# Side-chain preferences of a minibinder against tritrans,polycis-undecaprenyl-diphosphate synthase

The binder covered a mostly helical surface of tritrans,polycis-undecaprenyl-diphosphate synthase (geranylgeranyl-diphosphate specific), where leucine and isoleucine side chains lay among charged residues beside a short, proline-containing loop. The 87-residue minibinder met this surface with its first and fourth helices.

Target sequence: MLKHVAIIPDGNRRFCKKNKISFEKGYEKAINKIFNIVKWCKEYEIKILSLWGFSTENWKRSETEKKILFKLFENKIKEILLDERINKESIKIKVIGDVGKFPMRILFKEVERKTEKNNKLLLNILLNYGGRKEIISAVNRILSENRKKITEKAFQKYLWIKDEPDLIIRTGGEMRLSGFMPYQSVYAELFFIKKYFPEITKKDFKKIIKDFNNRERRFGK

Starting binder sequence: SEQARKNREFYEQAAEQLLFLLKRHAKGRGEEPDVARYRRITKALYDSDGSEEREELLEELRKLLRSYGIGDEFIDDFIRAVEIMAQ

Every structure and every effect on binding described here was computed, not measured. Each variant was built on, and compared with, the best design up to that point, called the parent sequence. All swaps were in the binder.

## 1. Q17→S

The swap Q17→S, in helix 1, was predicted to improve binding. Glutamine had hydrogen-bonded to the backbone of target P103 and rested against M104 and L107. Serine kept both packing partners and formed a hydrogen bond with target E74 instead. A small side chain may have fitted more easily where the helix passed close to the target. S17 entered the parent sequence.

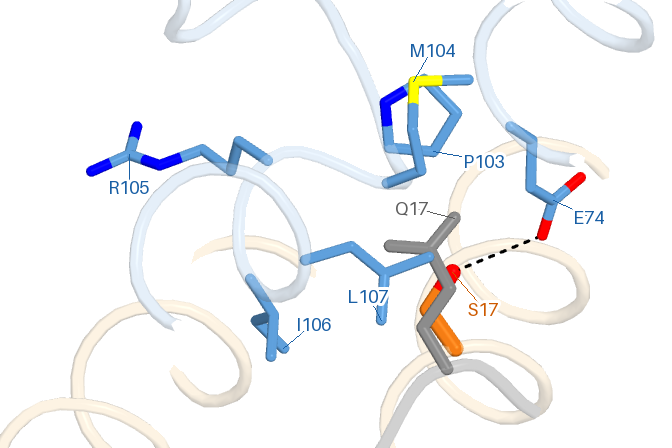
Q17→S, with the old side chain in gray, the new one in orange, and target residues including E74, P103, M104 and L107 in blue. Only one of the repeated predictions is pictured each time, with dashes for its possible hydrogen bonds; the text follows the consensus of the predictions, so the two can differ.

## 2. R80→E

With R80→E, in helix 4, the design ranked about the same. Arginine had lain against target R105, bringing like charges together, whereas glutamate formed a salt bridge with it. The better charge match brought no evident gain, perhaps because water screens such pairs. The parent sequence kept R80.

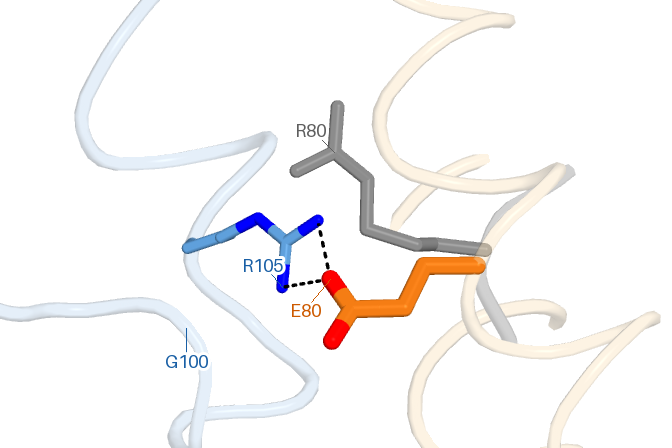
R80→E beside target G100 and R105.

## 3. E73→K

The charge reversal E73→K was expected to reduce affinity and was not retained. From helix 4, the glutamate had made a salt bridge with target R113 and, through its backbone, a hydrogen bond with K109. Lysine found no lasting partner, plausibly because these basic target residues repelled another positive charge.

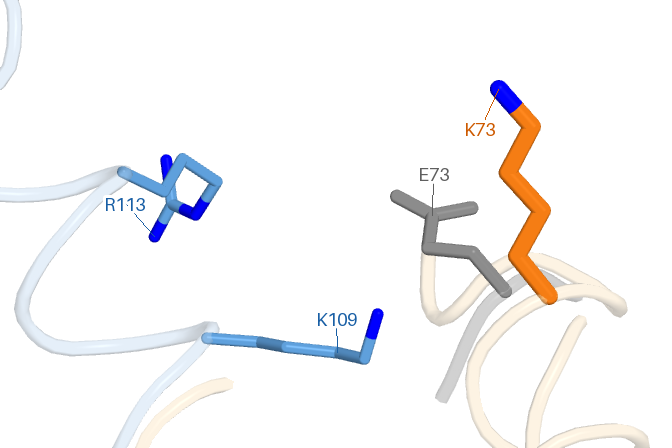
E73→K with target K109 and R113.

## 4. D77→L

The variant carrying D77→L, also in helix 4, was predicted to bind more tightly. Aspartate had formed salt bridges with target R105 and K109. Leucine gave these up but still lay against both residues, reached target I106, and hydrogen-bonded through its backbone to R105. Arginine and lysine have long hydrocarbon stems, and covering them together with I106 was probably worth more than pairing with their charged tips. L77 was carried forward.

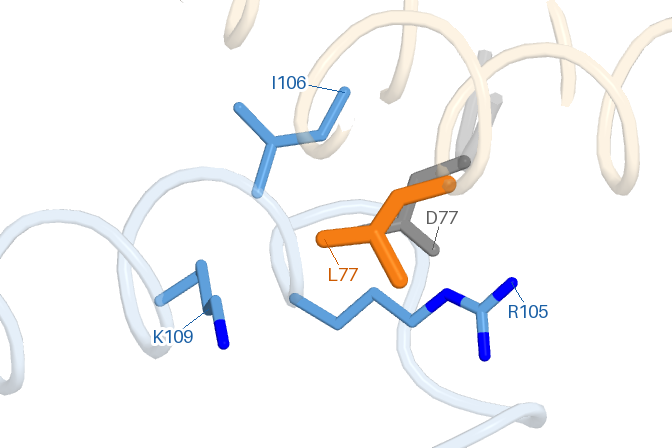
D77→L among target R105, I106 and K109.

## 5. R24→W

R24→W, in helix 1, ranked worse and was set aside. Arginine had leaned on target L81, hydrogen-bonded to its backbone and paired with E110, although it also lay near the target's positive R113 and K114. Tryptophan preserved only the packing against L81. Its large, rigid ring may have been an awkward fit, supplying nothing in place of the polar contacts.

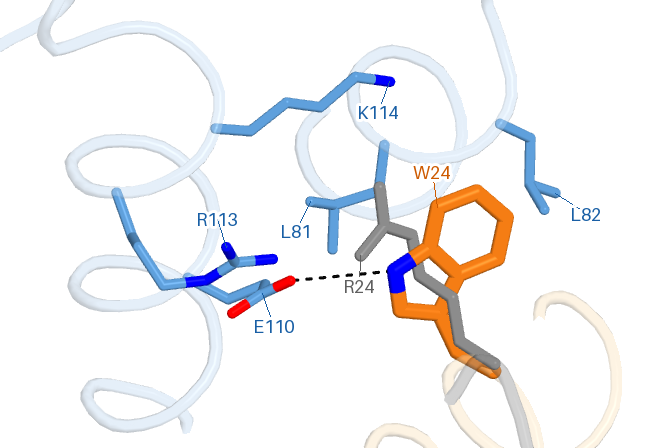
R24→W near target L81, L82, E110, R113 and K114.

## 6. S17→E

S17→E was predicted to impair binding severely, so serine stayed. In the parent sequence, serine now touched only target L107. Glutamate pressed against target M104, I106 and L107 and hydrogen-bonded to their backbones, while binder L18 lost target I106 and other nearby contacts shifted. The richer local contacts did not explain the result. One likely cost was stripping water from a carboxylate and confining it without a positive partner.

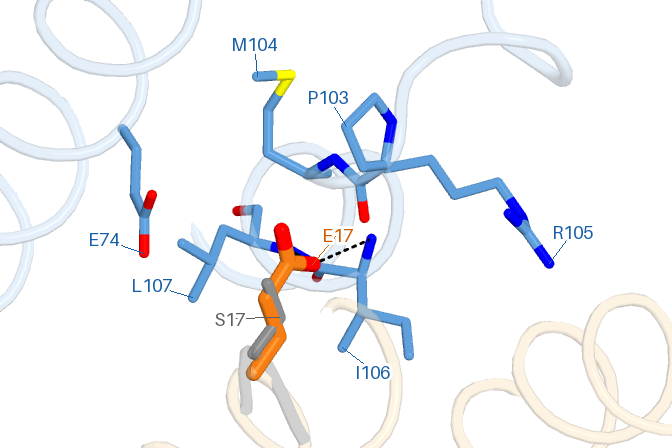
S17→E with target M104, I106 and L107.

## 7. L21→V

Shortening a helix 1 side chain through L21→V was expected to enhance affinity. Both residues sat against target E110, so the visible gains lay elsewhere: binder S17 reached target I106, and binder E73 settled against target K109. The smaller valine may have allowed both helices to seat more closely. V21 joined the parent sequence.

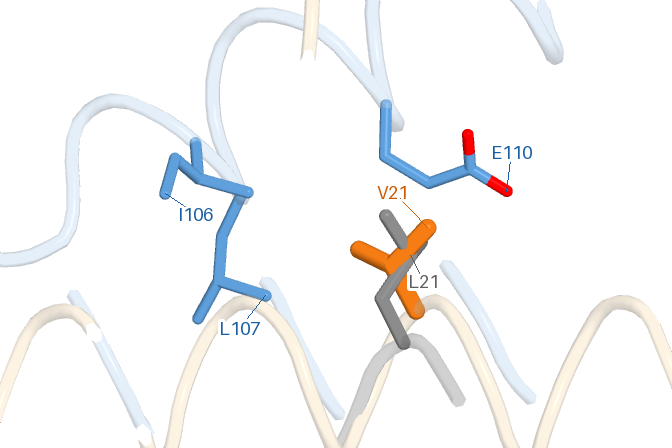
L21→V facing target I106, L107 and E110.

## 8. R24→V

R24→V left predicted binding essentially unchanged and was not adopted. Valine only grazed target L81, L82 and E110, giving up arginine's salt bridge and its hydrogen bond to the target backbone. Those interactions apparently offered little net benefit, possibly because repulsion from target R113 and K114 offset them. This also made bulk the likelier reason for tryptophan's poorer ranking.

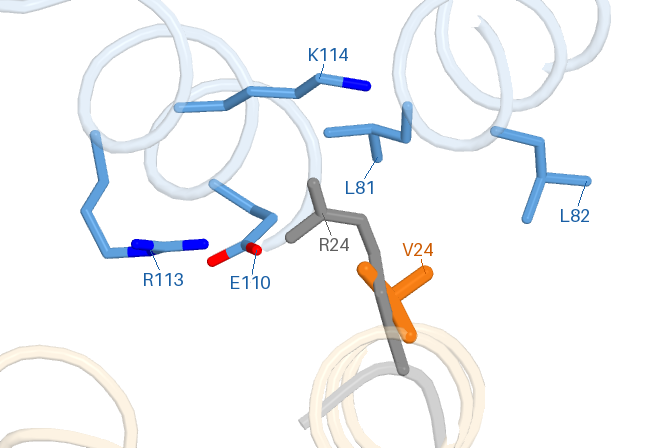
R24→V near target L81, L82 and E110.

## 9. E73→P + F74→Q

The double variant E73→P + F74→Q was expected to be a much weaker binder and was discarded. In helix 4, F74 had stretched across target K109, E110 and R113, whereas glutamine offered only a hydrogen bond to E110. Proline scarcely reached target K109, against which E73 had rested. Loss of the aromatic surface, a disturbance of the helix by proline, or both could have been responsible.

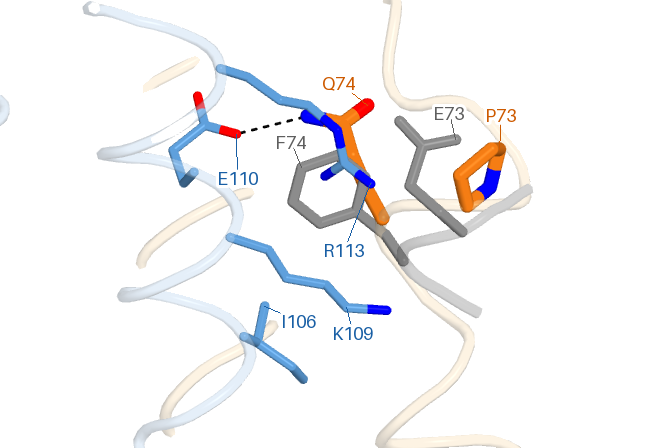
E73→P + F74→Q opposite target I106, K109, E110 and R113.

## 10. R80→A

R80→A ranked level with the parent sequence, which remained as it was. Alanine all but lost arginine's contact with target R105. Elsewhere, binder L77 also left R105, and binder E9 gained a salt bridge with target K67. Since positive, negative and small neutral residues fared alike, binder position 80 seemed to contribute little.

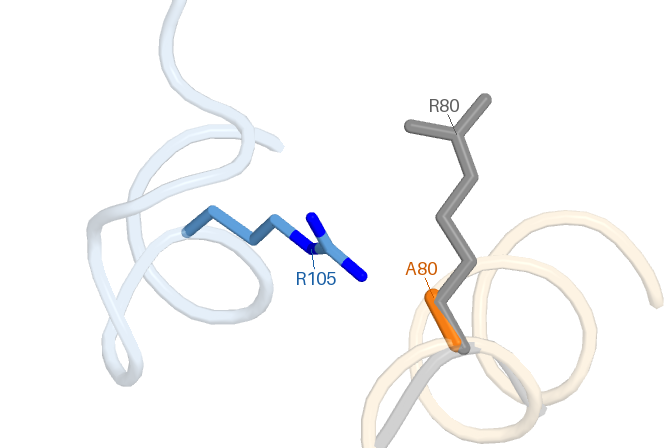
R80→A beside target R105.

## 11. F10→V

With F10→V, in helix 1, the design was predicted to bind far more weakly. The phenylalanine ring had covered K101, F102 and P103 of the target loop, but valine made no persistent contact with the target. Hydrophobic character alone appeared insufficient without the reach of the ring, and the swap was rejected.

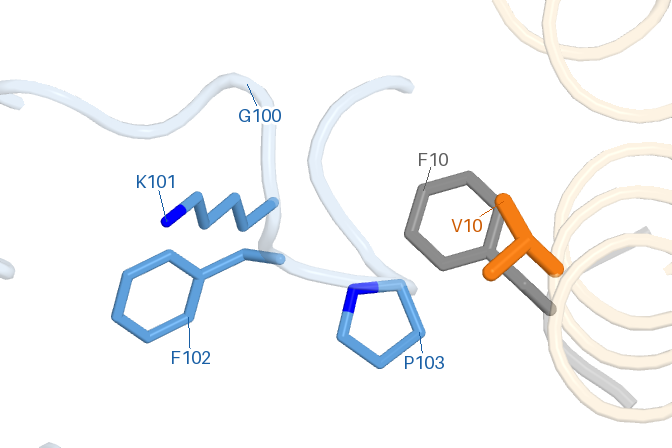
F10→V at the target loop from G100 to P103.

## 12. F10→T

F10→T ranked far worse and was dropped as well. Threonine resembles valine in size and branching, and it likewise failed to hold the loop residues that phenylalanine had covered. Its hydroxyl found no stable partner on the target, which suggested that polarity could not compensate for a short side chain.

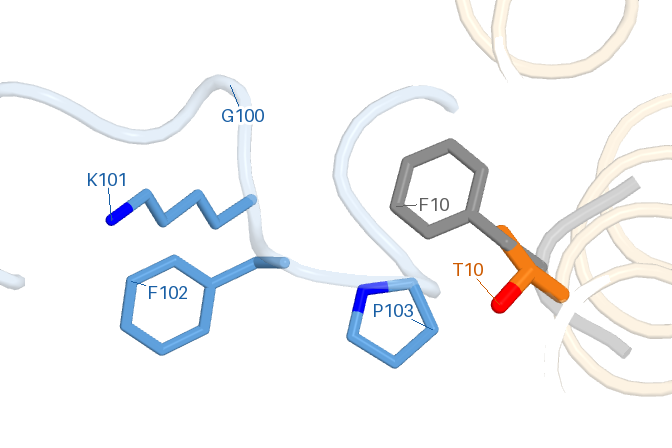
F10→T with target G100, K101, F102 and P103.

## 13. F20→A

A large reduction in affinity was expected from F20→A. Projecting from helix 1, phenylalanine had nestled among target K78, L81, L82 and L107, a largely hydrophobic patch well suited to an aromatic ring. The alanine variant could not be placed reliably on the target, so its contacts were uncertain. That result was consistent with an anchoring role for F20, which was retained.

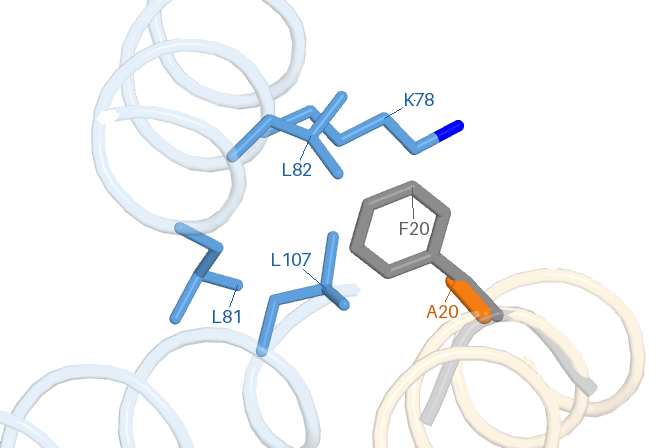
F20→A, with the variant laid onto the pose of the parent sequence, beside target K78, L81, L82 and L107.

## 14. F74→Y

F74→Y made no appreciable difference to predicted affinity. Tyrosine preserved the ring's contacts with target K109, E110 and R113, added I106 and hydrogen-bonded to E110, while binder S17 lost touch with I106. The new hydrogen bond may only have repaid the cost of taking the hydroxyl out of water. Phenylalanine remained in the parent sequence.

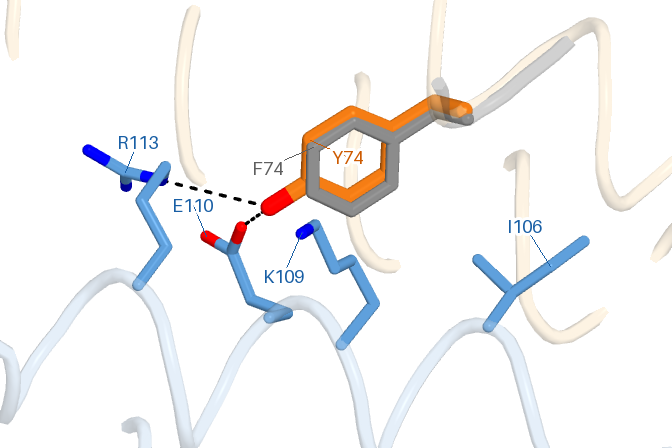
F74→Y against target I106, K109, E110 and R113.

## 15. F10→Y + R24→L

Together, F10→Y + R24→L were predicted to improve binding, and both were kept. Tyrosine maintained the ring's hold on target K101, F102 and P103 and added a hydrogen bond to the backbone of G100. Leucine traded arginine's polar contacts for nonpolar packing against target L81 and L82, and removed a positive charge from the vicinity of R113 and K114. Either change could have helped, but neither was tested alone.

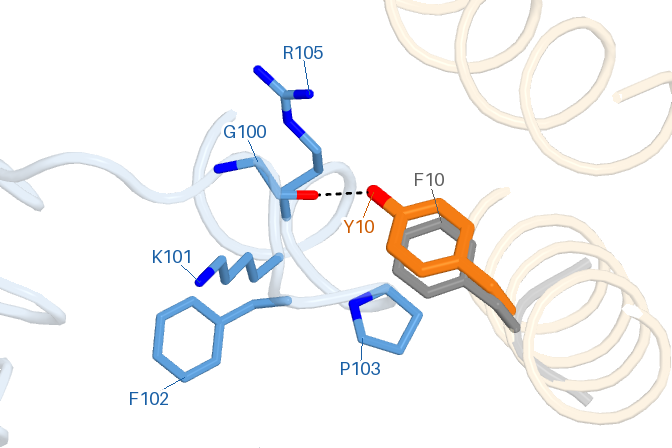
F10→Y at target G100, K101, F102 and P103.

## 16. S17→F

The S17→F variant was expected to be a far weaker binder and was not pursued. Serine had touched target I106 and L107, and phenylalanine extended to target E74, P103 and M104 as well. Given that glutamine and glutamate had also ranked below serine, the added contacts probably reflected crowding in a space suited to a small residue.

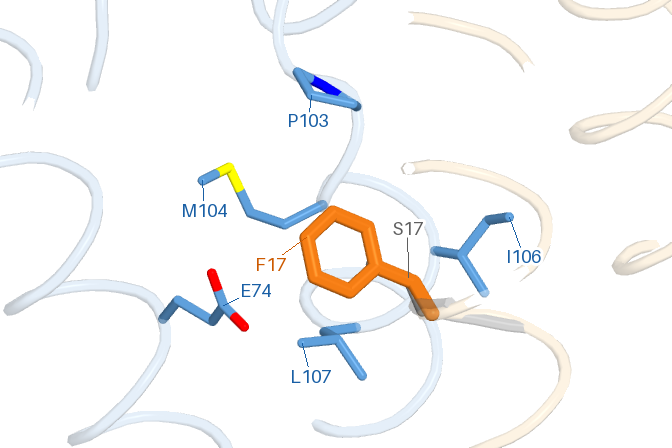
S17→F among target E74, P103, M104, I106 and L107.

## 17. Y10→P + E73→S

Y10→P + E73→S was predicted to impair binding greatly, leaving the parent sequence unchanged. Proline lost both tyrosine's packing against the target loop and its hydrogen bond to G100, while serine only brushed target K109, the former partner of E73. The outcome resembled the earlier losses of the ring at position 10, although helix distortion by proline or the swap at position 73 could also have contributed.

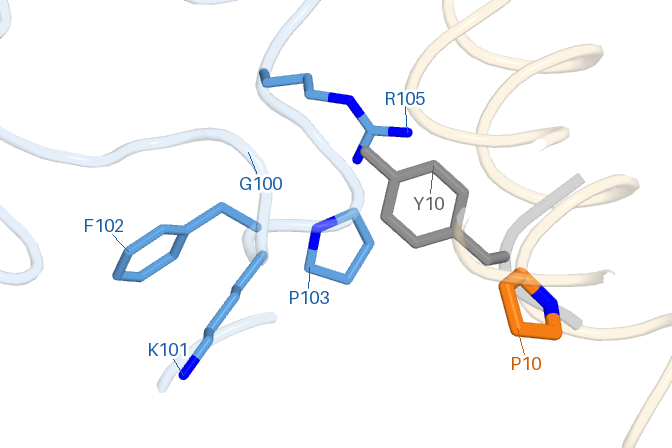
Y10→P beside the target loop from G100 to P103.

## The final design and what the target favored

The best design carried Q17→S, D77→L, L21→V and F10→Y + R24→L. It ranked far better than the starting sequence, and its interface was predicted with confidence.

Final binder sequence: SEQARKNREYYEQAAESLLFVLKLHAKGRGEEPDVARYRRITKALYDSDGSEEREELLEELRKLLRSYGIGDEFIDLFIRAVEIMAQ

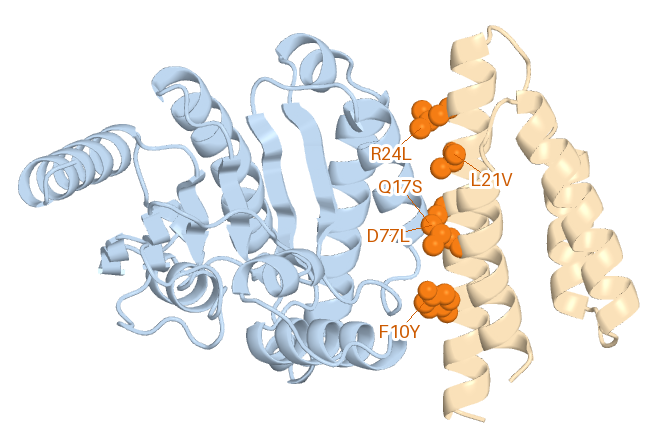
The whole final complex, with the target in pale blue, the binder in pale orange and the side chains that differ from the start as orange spheres.

On helix 1, the predictions favored aromatic anchors: phenylalanine or tyrosine at position 10 against the target loop, and phenylalanine at 20 among target L81, L82 and L107. Nearby they preferred compact residues, with serine at 17 and valine at 21. Position 24 accepted arginine or valine, and held leucine in the best design, though its separate benefit was unknown.

On helix 4, they favored leucine over aspartate at 77, next to target I106, and accepted either phenylalanine or tyrosine at 74. Glutamate was preferred to lysine at 73, near the target's basic residues, while position 80 was indifferent to the residues tried.

The predictions argued against short side chains at 10 or 20, bulky or acidic ones at 17, tryptophan at 24, and both paired swaps that introduced proline. Overall, they favored nonpolar surfaces of suitable size more consistently than added salt bridges or hydrogen bonds.